# A nanobody on the strands of Hcp1

The surface our nanobody covers is a patch of β-strands, rich in serine and threonine, beside a glycine-rich loop. It belongs to an Hcp1 family type VI secretion system effector from Pseudomonadota.

Target: MAVDMFLKLGDIKGESLAVGHTEEIEVLSWSWGCSQTGTTHTGTGGGTGTASVQDLTISKYVDKSSPTIVQSCCQGVHMPEAVLTLRKAGGNEPVEYLKITLKEVLVSSHSVGSGGGDQVAESITLNFAQFNMEYQPQDNTGAKKGGVVTGKWNIPKNTANCDSGPGASPSSSSSSRGSSSPRP

Starting nanobody: EVQLLESGGGEVQPGGSLRLSCAASGFTFSTYDMSWYRQAPGKQREWVSVIFQNGQTQYAESVKGRFTISRDNAKNTLYLQMSSLRAEDTAVYYCAKIRPEGVPWNPDSVDYWGQGTLVTVKP

This is the structural model for those sequences.
Amino acid sequence: MAVDMFLKLGDIKGESLAVGHTEEIEVLSWSWGCSQTGTTHTGTGGGTGTASVQDLTISKYVDKSSPTIVQSCCQGVHMPEAVLTLRKAGGNEPVEYLKITLKEVLVSSHSVGSGGGDQVAESITLNFAQFNMEYQPQDNTGAKKGGVVTGKWNIPKNTANCDSGPGASPSSSSSSRGSSSPRP
Amino acid sequence: EVQLLESGGGEVQPGGSLRLSCAASGFTFSTYDMSWYRQAPGKQREWVSVIFQNGQTQYAESVKGRFTISRDNAKNTLYLQMSSLRAEDTAVYYCAKIRPEGVPWNPDSVDYWGQGTLVTVKP
Repeated sequence: MAVDMFLKLGDIKGESLAVGHTEEIEVLSWSWGCSQTGTTHTGTGGGTGTASVQDLTISKYVDKSSPTIVQSCCQGVHMPEAVLTLRKAGGNEPVEYLKITLKEVLVSSHSVGSGGGDQVAESITLNFAQFNMEYQPQDNTGAKKGGVVTGKWNIPKNTANCDSGPGASPSSSSSSRGSSSPRP
Repeated sequence: EVQLLESGGGEVQPGGSLRLSCAASGFTFSTYDMSWYRQAPGKQREWVSVIFQNGQTQYAESVKGRFTISRDNAKNTLYLQMSSLRAEDTAVYYCAKIRPEGVPWNPDSVDYWGQGTLVTVKP
């Protein structure tokens, strides 16, 4: 099964020629996960926990993005956004079935090496403050079926509220029946 | 526990073919890049081939066109189809699980090695 995988990494340009993903980074492999320290089983009162979210790991061939990625890693430069897109063939129009959007992205590691083949591969890891995972369900023909299903998290705020959209109002700005100190 | 169990090695005449298998367990096989390495007598272990998560492959120049790496994620099995074998292909062949942050041809990037299977190409 062939799956096209693309990484848009801030303004850094890769070498993809794919329609809709031109100059993105072509991805060979990715790995990501999260875990929870909280418990639900014991009566010890340790039910409060935090999410532990791994950096996103990307394998790619060395391309024109590589020197800039190395420099970004060394400088500790934050980028506003990265988007990982997974696409498979379906009918006349390939379906993008999984998209992971990361906010406030840092290249946290880079490694590179050659085994004597035609291309050189590298691995990078991306640290980030927020993620939004979007899945597009499909029917048995590969066509889109139903709406996109989403999951998102703001890691430093420990909440699913990712300040959705530009200009989102602060949640503490309210007139309420109970008195409380106003916030700006 | 991670296990990588190779099989399919043996003696073969020059120009012959063998198919090596590596049965994997103890991890989510489909999410890892996998490599074959080999070690000839008196030589250092050298990279032979990789198959990435997306199915793309790379080969050492010495085996390109003669060897084909493949994987069956449903069976958690890695394969190496070897054809047009030469005396220089005589070696112990190792299945290798590549750590996600490593590069597949650097042996320091290997999380786990199989125990190896011997391939002997007799003159």

Numbering runs sequentially along each chain, without an antibody scheme. Every structure and every change in binding here is computed, and none has been measured. Each candidate is built on the incumbent, the best design so far, and compared with it.

## Q53N

Q: Binder Q53, in CDR2, rests on target S29 and hydrogen-bonds to the backbone of target W30. Does Q53N improve complementarity at the interface?

A: No, predicted binding worsens sharply, and no reliable pose emerges. Asparagine keeps the amide but is one carbon shorter, probably too short to reach W30.

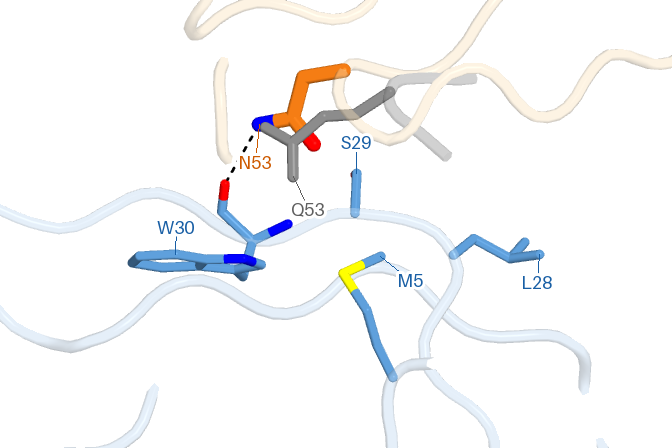
Q53N near target L28, S29 and W30, with the old side chain gray, the new one orange and target residues blue. Only one of the repeated predictions is pictured each time, with dashes for its possible hydrogen bonds; the text follows the consensus of the predictions, so the two can differ.

## Q58F

Q: Binder Q58, in CDR2, lies against target Y61 and hydrogen-bonds to it. Does Q58F confer improved recognition?

A: Yes, predicted recognition improves, and Q58F is carried forward. F58 contacts target Y61, Q119, V120 and A121, and this broader packing probably outweighs the lost hydrogen bond. The backbone of binder T57 also gains a hydrogen bond to target Q119, and binder E61 no longer sits near the like charge of target D118.

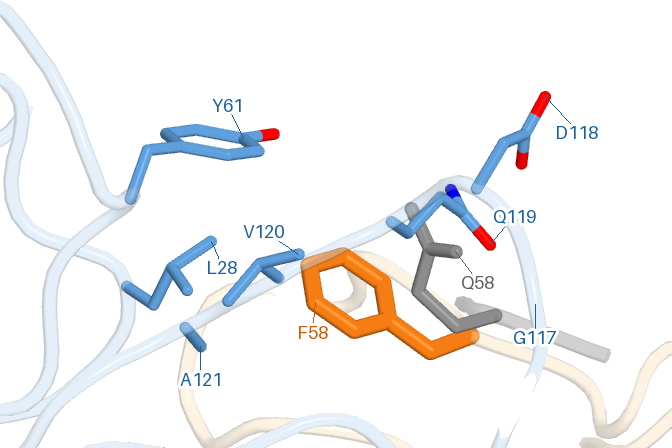
Q58F near target Y61, Q119, V120 and A121.

## F52W

Q: Binder F52, in CDR2, leans on target L28. Would ordering F52W give us a better binder?

A: No, we expect a far worse one, with no convincing placement on the target. The larger indole may not fit beside L28.

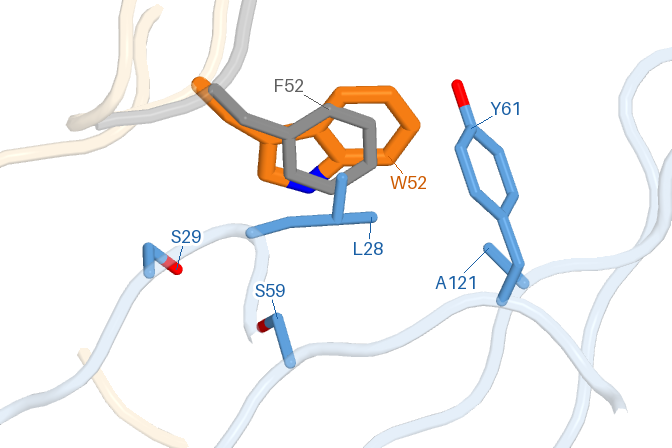
F52W near target L28, S29 and Y61.

## F58P, V103M and W105L

Q: Binder F58 covers the patch around target Y61. In CDR3, V103 touches target S111 and V112, while W105 lies across target G113, S114, G115, V120 and A121. What is the expected affinity change for F58P, V103M and W105L together?

A: A large decrease, with no dependable pose. Losing both aromatic rings may strip away packing, and proline may distort the backbone, but these effects cannot be separated.

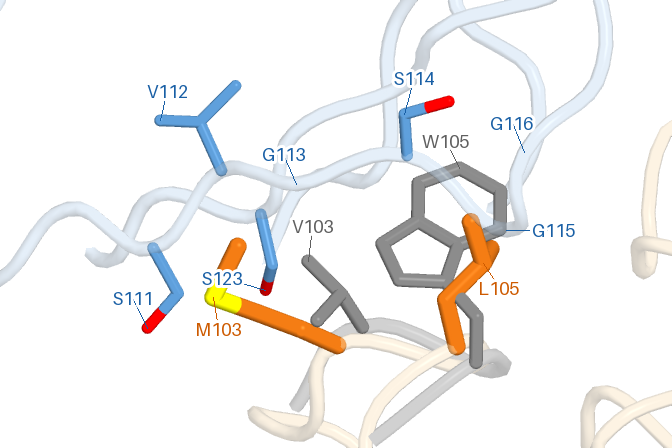
V103M and W105L, overlaid on the incumbent's pose, near target S111 to G116.

## N54F

Q: Binder N54, in CDR2, nestles against target L28, and their backbones share a hydrogen bond. Does N54F improve complementarity?

A: No, computed binding is much worse, and the placement becomes uncertain. A bulky ring plausibly keeps the backbones apart.

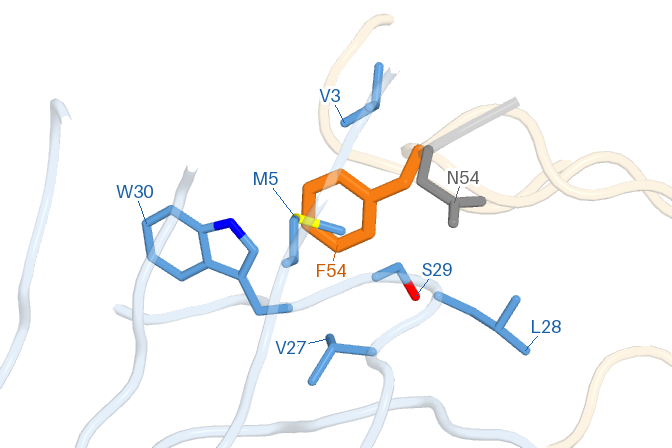
N54F, overlaid on the incumbent's pose, near target M5, V27 and L28.

## T57A, V103I and W105G

Q: Binder T57 bonds through its backbone to target Q119, V103 touches target S111 and V112, and W105 covers the target's glycine-rich loop. Do T57A, V103I and W105G improve recognition?

A: No, modelled recognition worsens greatly, leaving no trustworthy contacts. Removing the ring at 105 is the likeliest cause, though it is not isolated here.

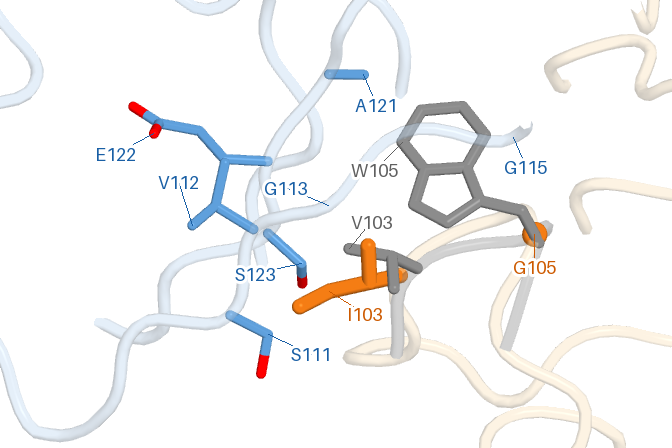
W105G and V103I, overlaid on the incumbent's pose, near target V112, G113 and A121.

## W105T

Q: Binder W105 spans target G113 to G115, V120 and A121. Would ordering W105T alone give us a better binder?

A: No, the prediction is a much poorer binder with no settled pose. Glycines leave their backbone exposed for a flat ring to lie on, and small, branched threonine probably cannot cover it.

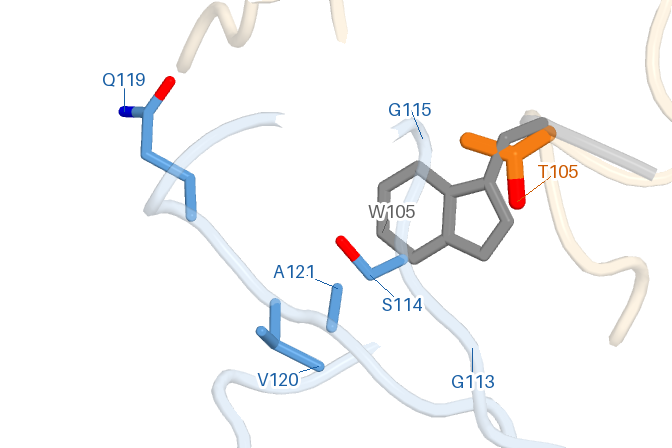
W105T, overlaid on the incumbent's pose, near target G113, S114 and G115.

## N54Y, V103I and W105H

Q: Binder N54 meets target L28, V103 meets target S111 and V112, and W105 covers the glycine-rich loop. What affinity change do we expect from N54Y, V103I and W105H?

A: A steep decrease, without a credible pose. Tyrosine may crowd position 54, as phenylalanine seems to, so histidine cannot be judged separately.

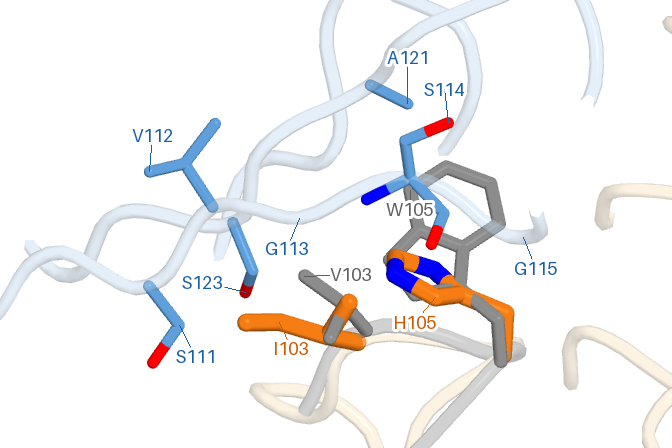
W105H and V103I, overlaid on the incumbent's pose, near target S111 to G115.

## F58I

Q: Binder F58 contacts target Y61, Q119, V120 and A121. Does F58I improve complementarity?

A: No, predicted binding is about unchanged, so F58 stays. I58 keeps only Y61 and Q119, and binder T57 loses its backbone bond to target Q119. Nonpolar packing around Y61 may supply most of this position's value.

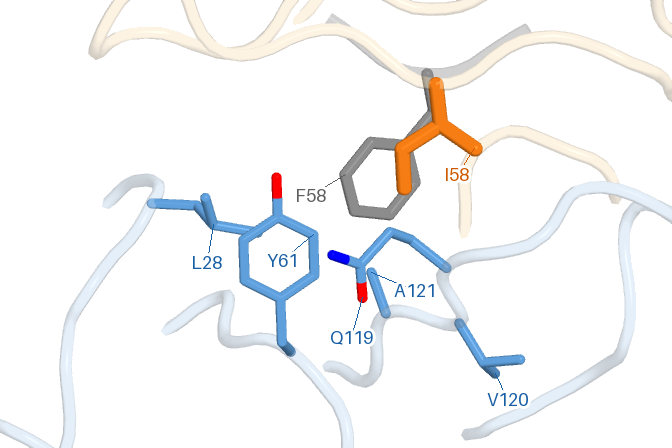
F58I near target Y61, Q119, V120 and A121.

## Q53T

Q: Binder Q53 reaches across target S29 to the backbone of W30. Does Q53T confer improved recognition?

A: No, computed recognition is far worse, and the pose is unresolved. Threonine, like asparagine, is polar but short, which again suggests that reach matters.

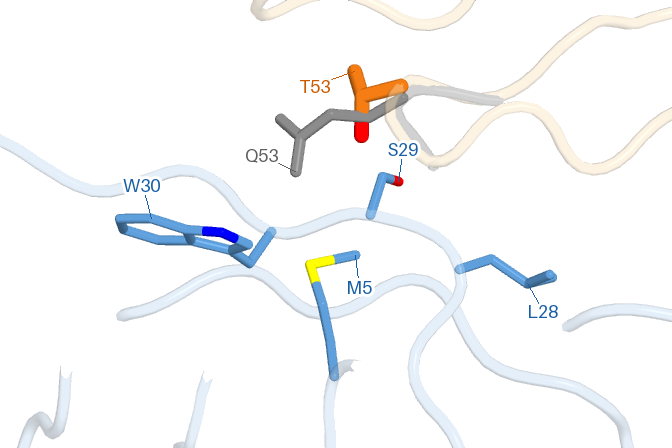
Q53T, overlaid on the incumbent's pose, near target S29 and W30.

## G55V

Q: Binder G55, in CDR2, makes no lasting contact with the target. Would ordering G55V give us a better binder?

A: No, we expect a roughly equivalent one, and G55 stays. Valine finds no steady partner either, and binder Q56 loses its hydrogen bond to target Y61 at little apparent cost.

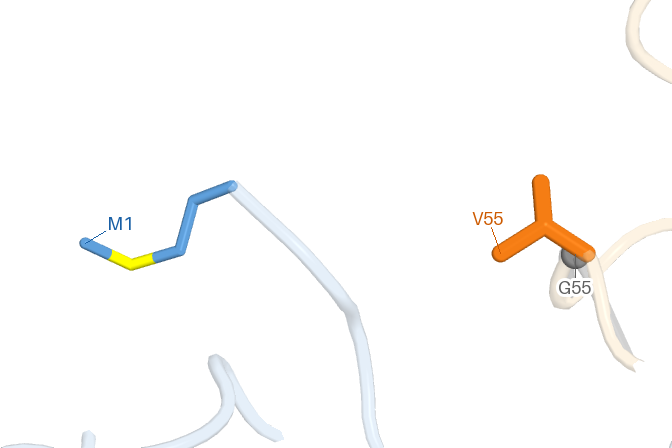
G55V with target M1.

## T31S

Q: Binder T31, in CDR1, has no consistent partner on the target. What is the expected affinity change for T31S?

A: None to speak of, so the incumbent stands. Serine is similarly unengaged, and the missing methyl group probably contributes little.

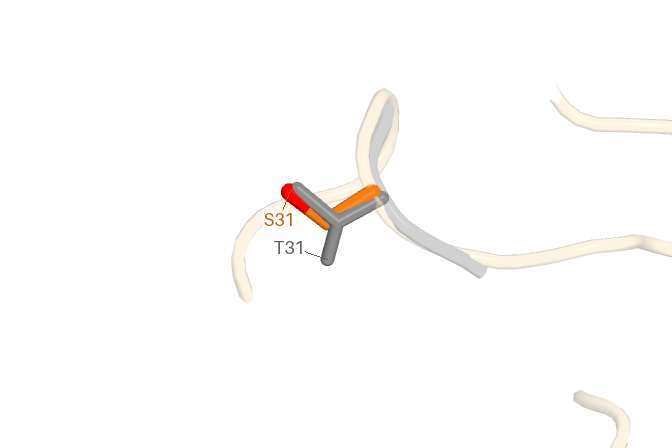
T31S, with no target residue close enough to draw.

## N54W

Q: Binder N54 sits backbone to backbone with target L28. Does N54W improve complementarity?

A: No, predicted binding falls steeply, and no clear pose remains. As with phenylalanine, this close approach seems to leave no room for a ring.

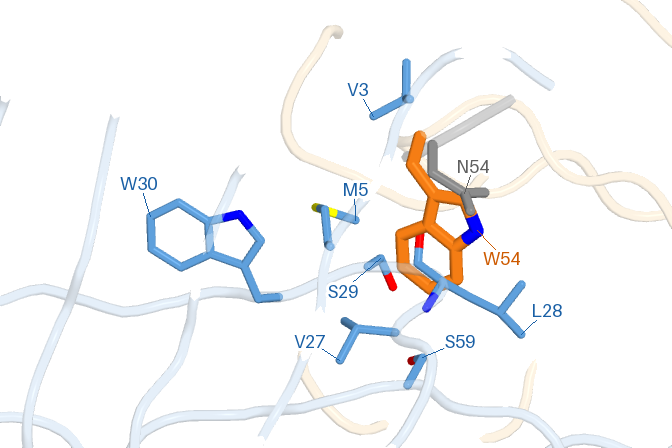
N54W, overlaid on the incumbent's pose, near target M5, V27 and L28.

## W105F

Q: Binder W105 rests on target G113 to G115, V120 and A121. Does W105F confer improved recognition?

A: Yes, modelled recognition improves, and W105F joins the incumbent. F105 keeps those partners except V120. Binder E101 gains a backbone hydrogen bond to target S111, and V103 reaches target E122. Meanwhile, binder Q56 and T57 lose their hydrogen bonds to the target, and F58 loses target V120. The contacts alone do not explain the gain, but a smaller flat ring may let CDR3 settle better.

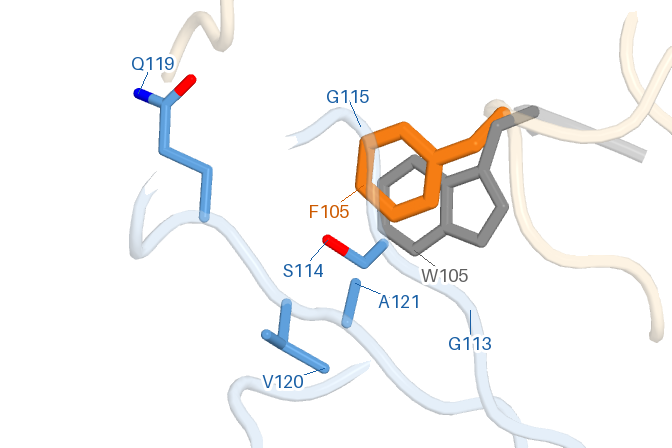
W105F near target G113, S114, G115 and A121.

## N54Y, P100L and F105H

Q: Binder N54 now touches target M5 and L28. P100, in CDR3, touches target S31 and bonds through its backbone to target S123, while F105 covers the glycine-rich loop. Would ordering N54Y, P100L and F105H together give us a better binder?

A: No, a far worse one is predicted, with no reliable placement. The ring at 54 is a familiar suspect, though losing proline's rigidity or making 105 polar could contribute.

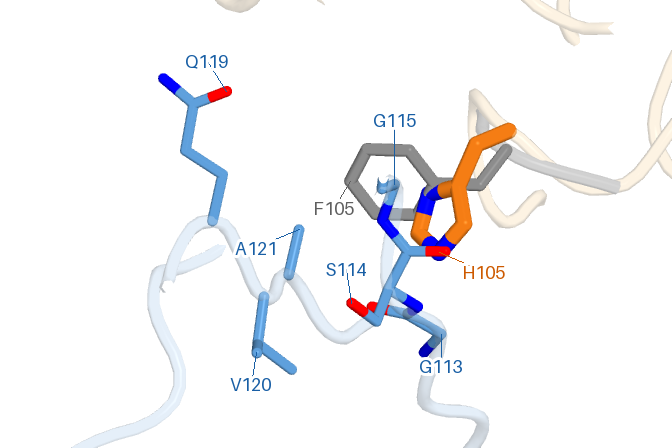
F105H, overlaid on the incumbent's pose, near target G113, G115 and A121.

## Y59M, E101I and V103I

Q: Binder Y59, in CDR2, makes a backbone hydrogen bond to target Q119, as E101, in CDR3, does to target S111 and S123. Binder V103 touches target V112, G113 and E122. What affinity change do we expect from Y59M, E101I and V103I?

A: An increase, and all three replacements are carried forward. M59 keeps the backbone bond, I101 lies against target T57 and T125, and I103 covers target S111, V112 and G113. Binder G102 takes over from P100 in bonding to target S123, while Q56 regains its bond to target Y61 and F58 regains target V120. Isoleucine plausibly suits the threonines' methyl groups, but no single replacement can claim the credit.

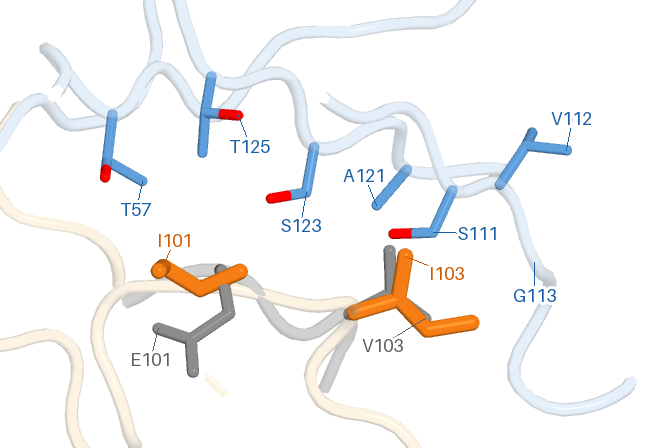
V103I and E101I near target T57, S111, V112 and T125.

## D33T

Q: Binder D33, in CDR1, hydrogen-bonds to target S29. Does D33T improve complementarity?

A: No, predicted binding worsens, so D33 stays. T33 still bonds to S29, leaving the loss unexplained by the contacts, although a carboxylate may be the stronger acceptor.

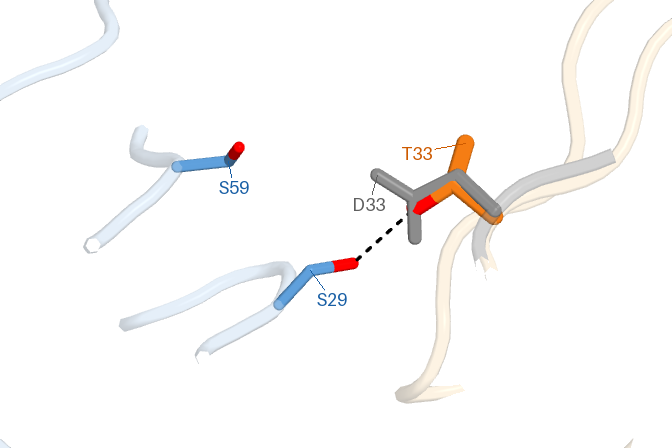
D33T near target S29 and S59.

## What this target wants

The best design carries Q58F, Y59M, E101I, V103I and W105F. It is predicted to bind far better than the starting nanobody, and its interface is modelled with confidence.

Final nanobody: EVQLLESGGGEVQPGGSLRLSCAASGFTFSTYDMSWYRQAPGKQREWVSVIFQNGQTFMAESVKGRFTISRDNAKNTLYLQMSSLRAEDTAVYYCAKIRPIGIPFNPDSVDYWGQGTLVTVKP

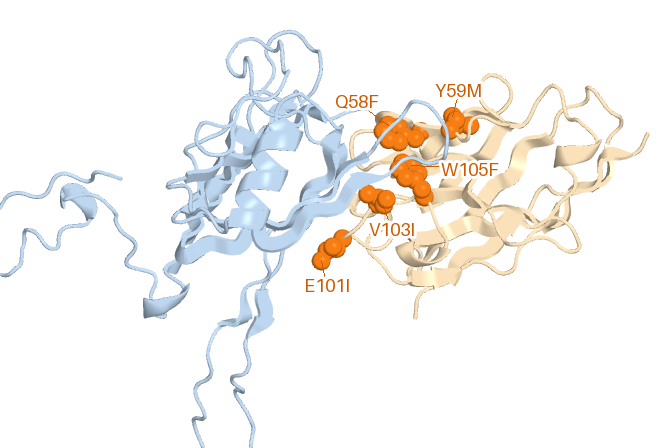
The whole final complex, with the target pale blue, the binder pale orange and side chains that differ from the start as orange spheres.

The predictions favor an interface carried by CDR2 and CDR3. Around target V27 to W30, they prefer a precise fit from the binder: phenylalanine at 52, glutamine's reach at 53 and compact asparagine at 54, supported by aspartate at 33 in CDR1. Beside target Y61, they favor a hydrophobic residue at binder position 58, with phenylalanine and isoleucine about equal.

Over the target's glycine-rich loop, they favor a flat, nonpolar ring at 105, with phenylalanine ahead of tryptophan. Isoleucines at 101 and 103 and methionine at 59 are supported only as a set, while the replacements tried at binder 31 and 55 make little difference. The predictions argue against tryptophan at 52, shorter side chains at 53, aromatic bulk at 54, threonine at 33 and giving up the ring at 105.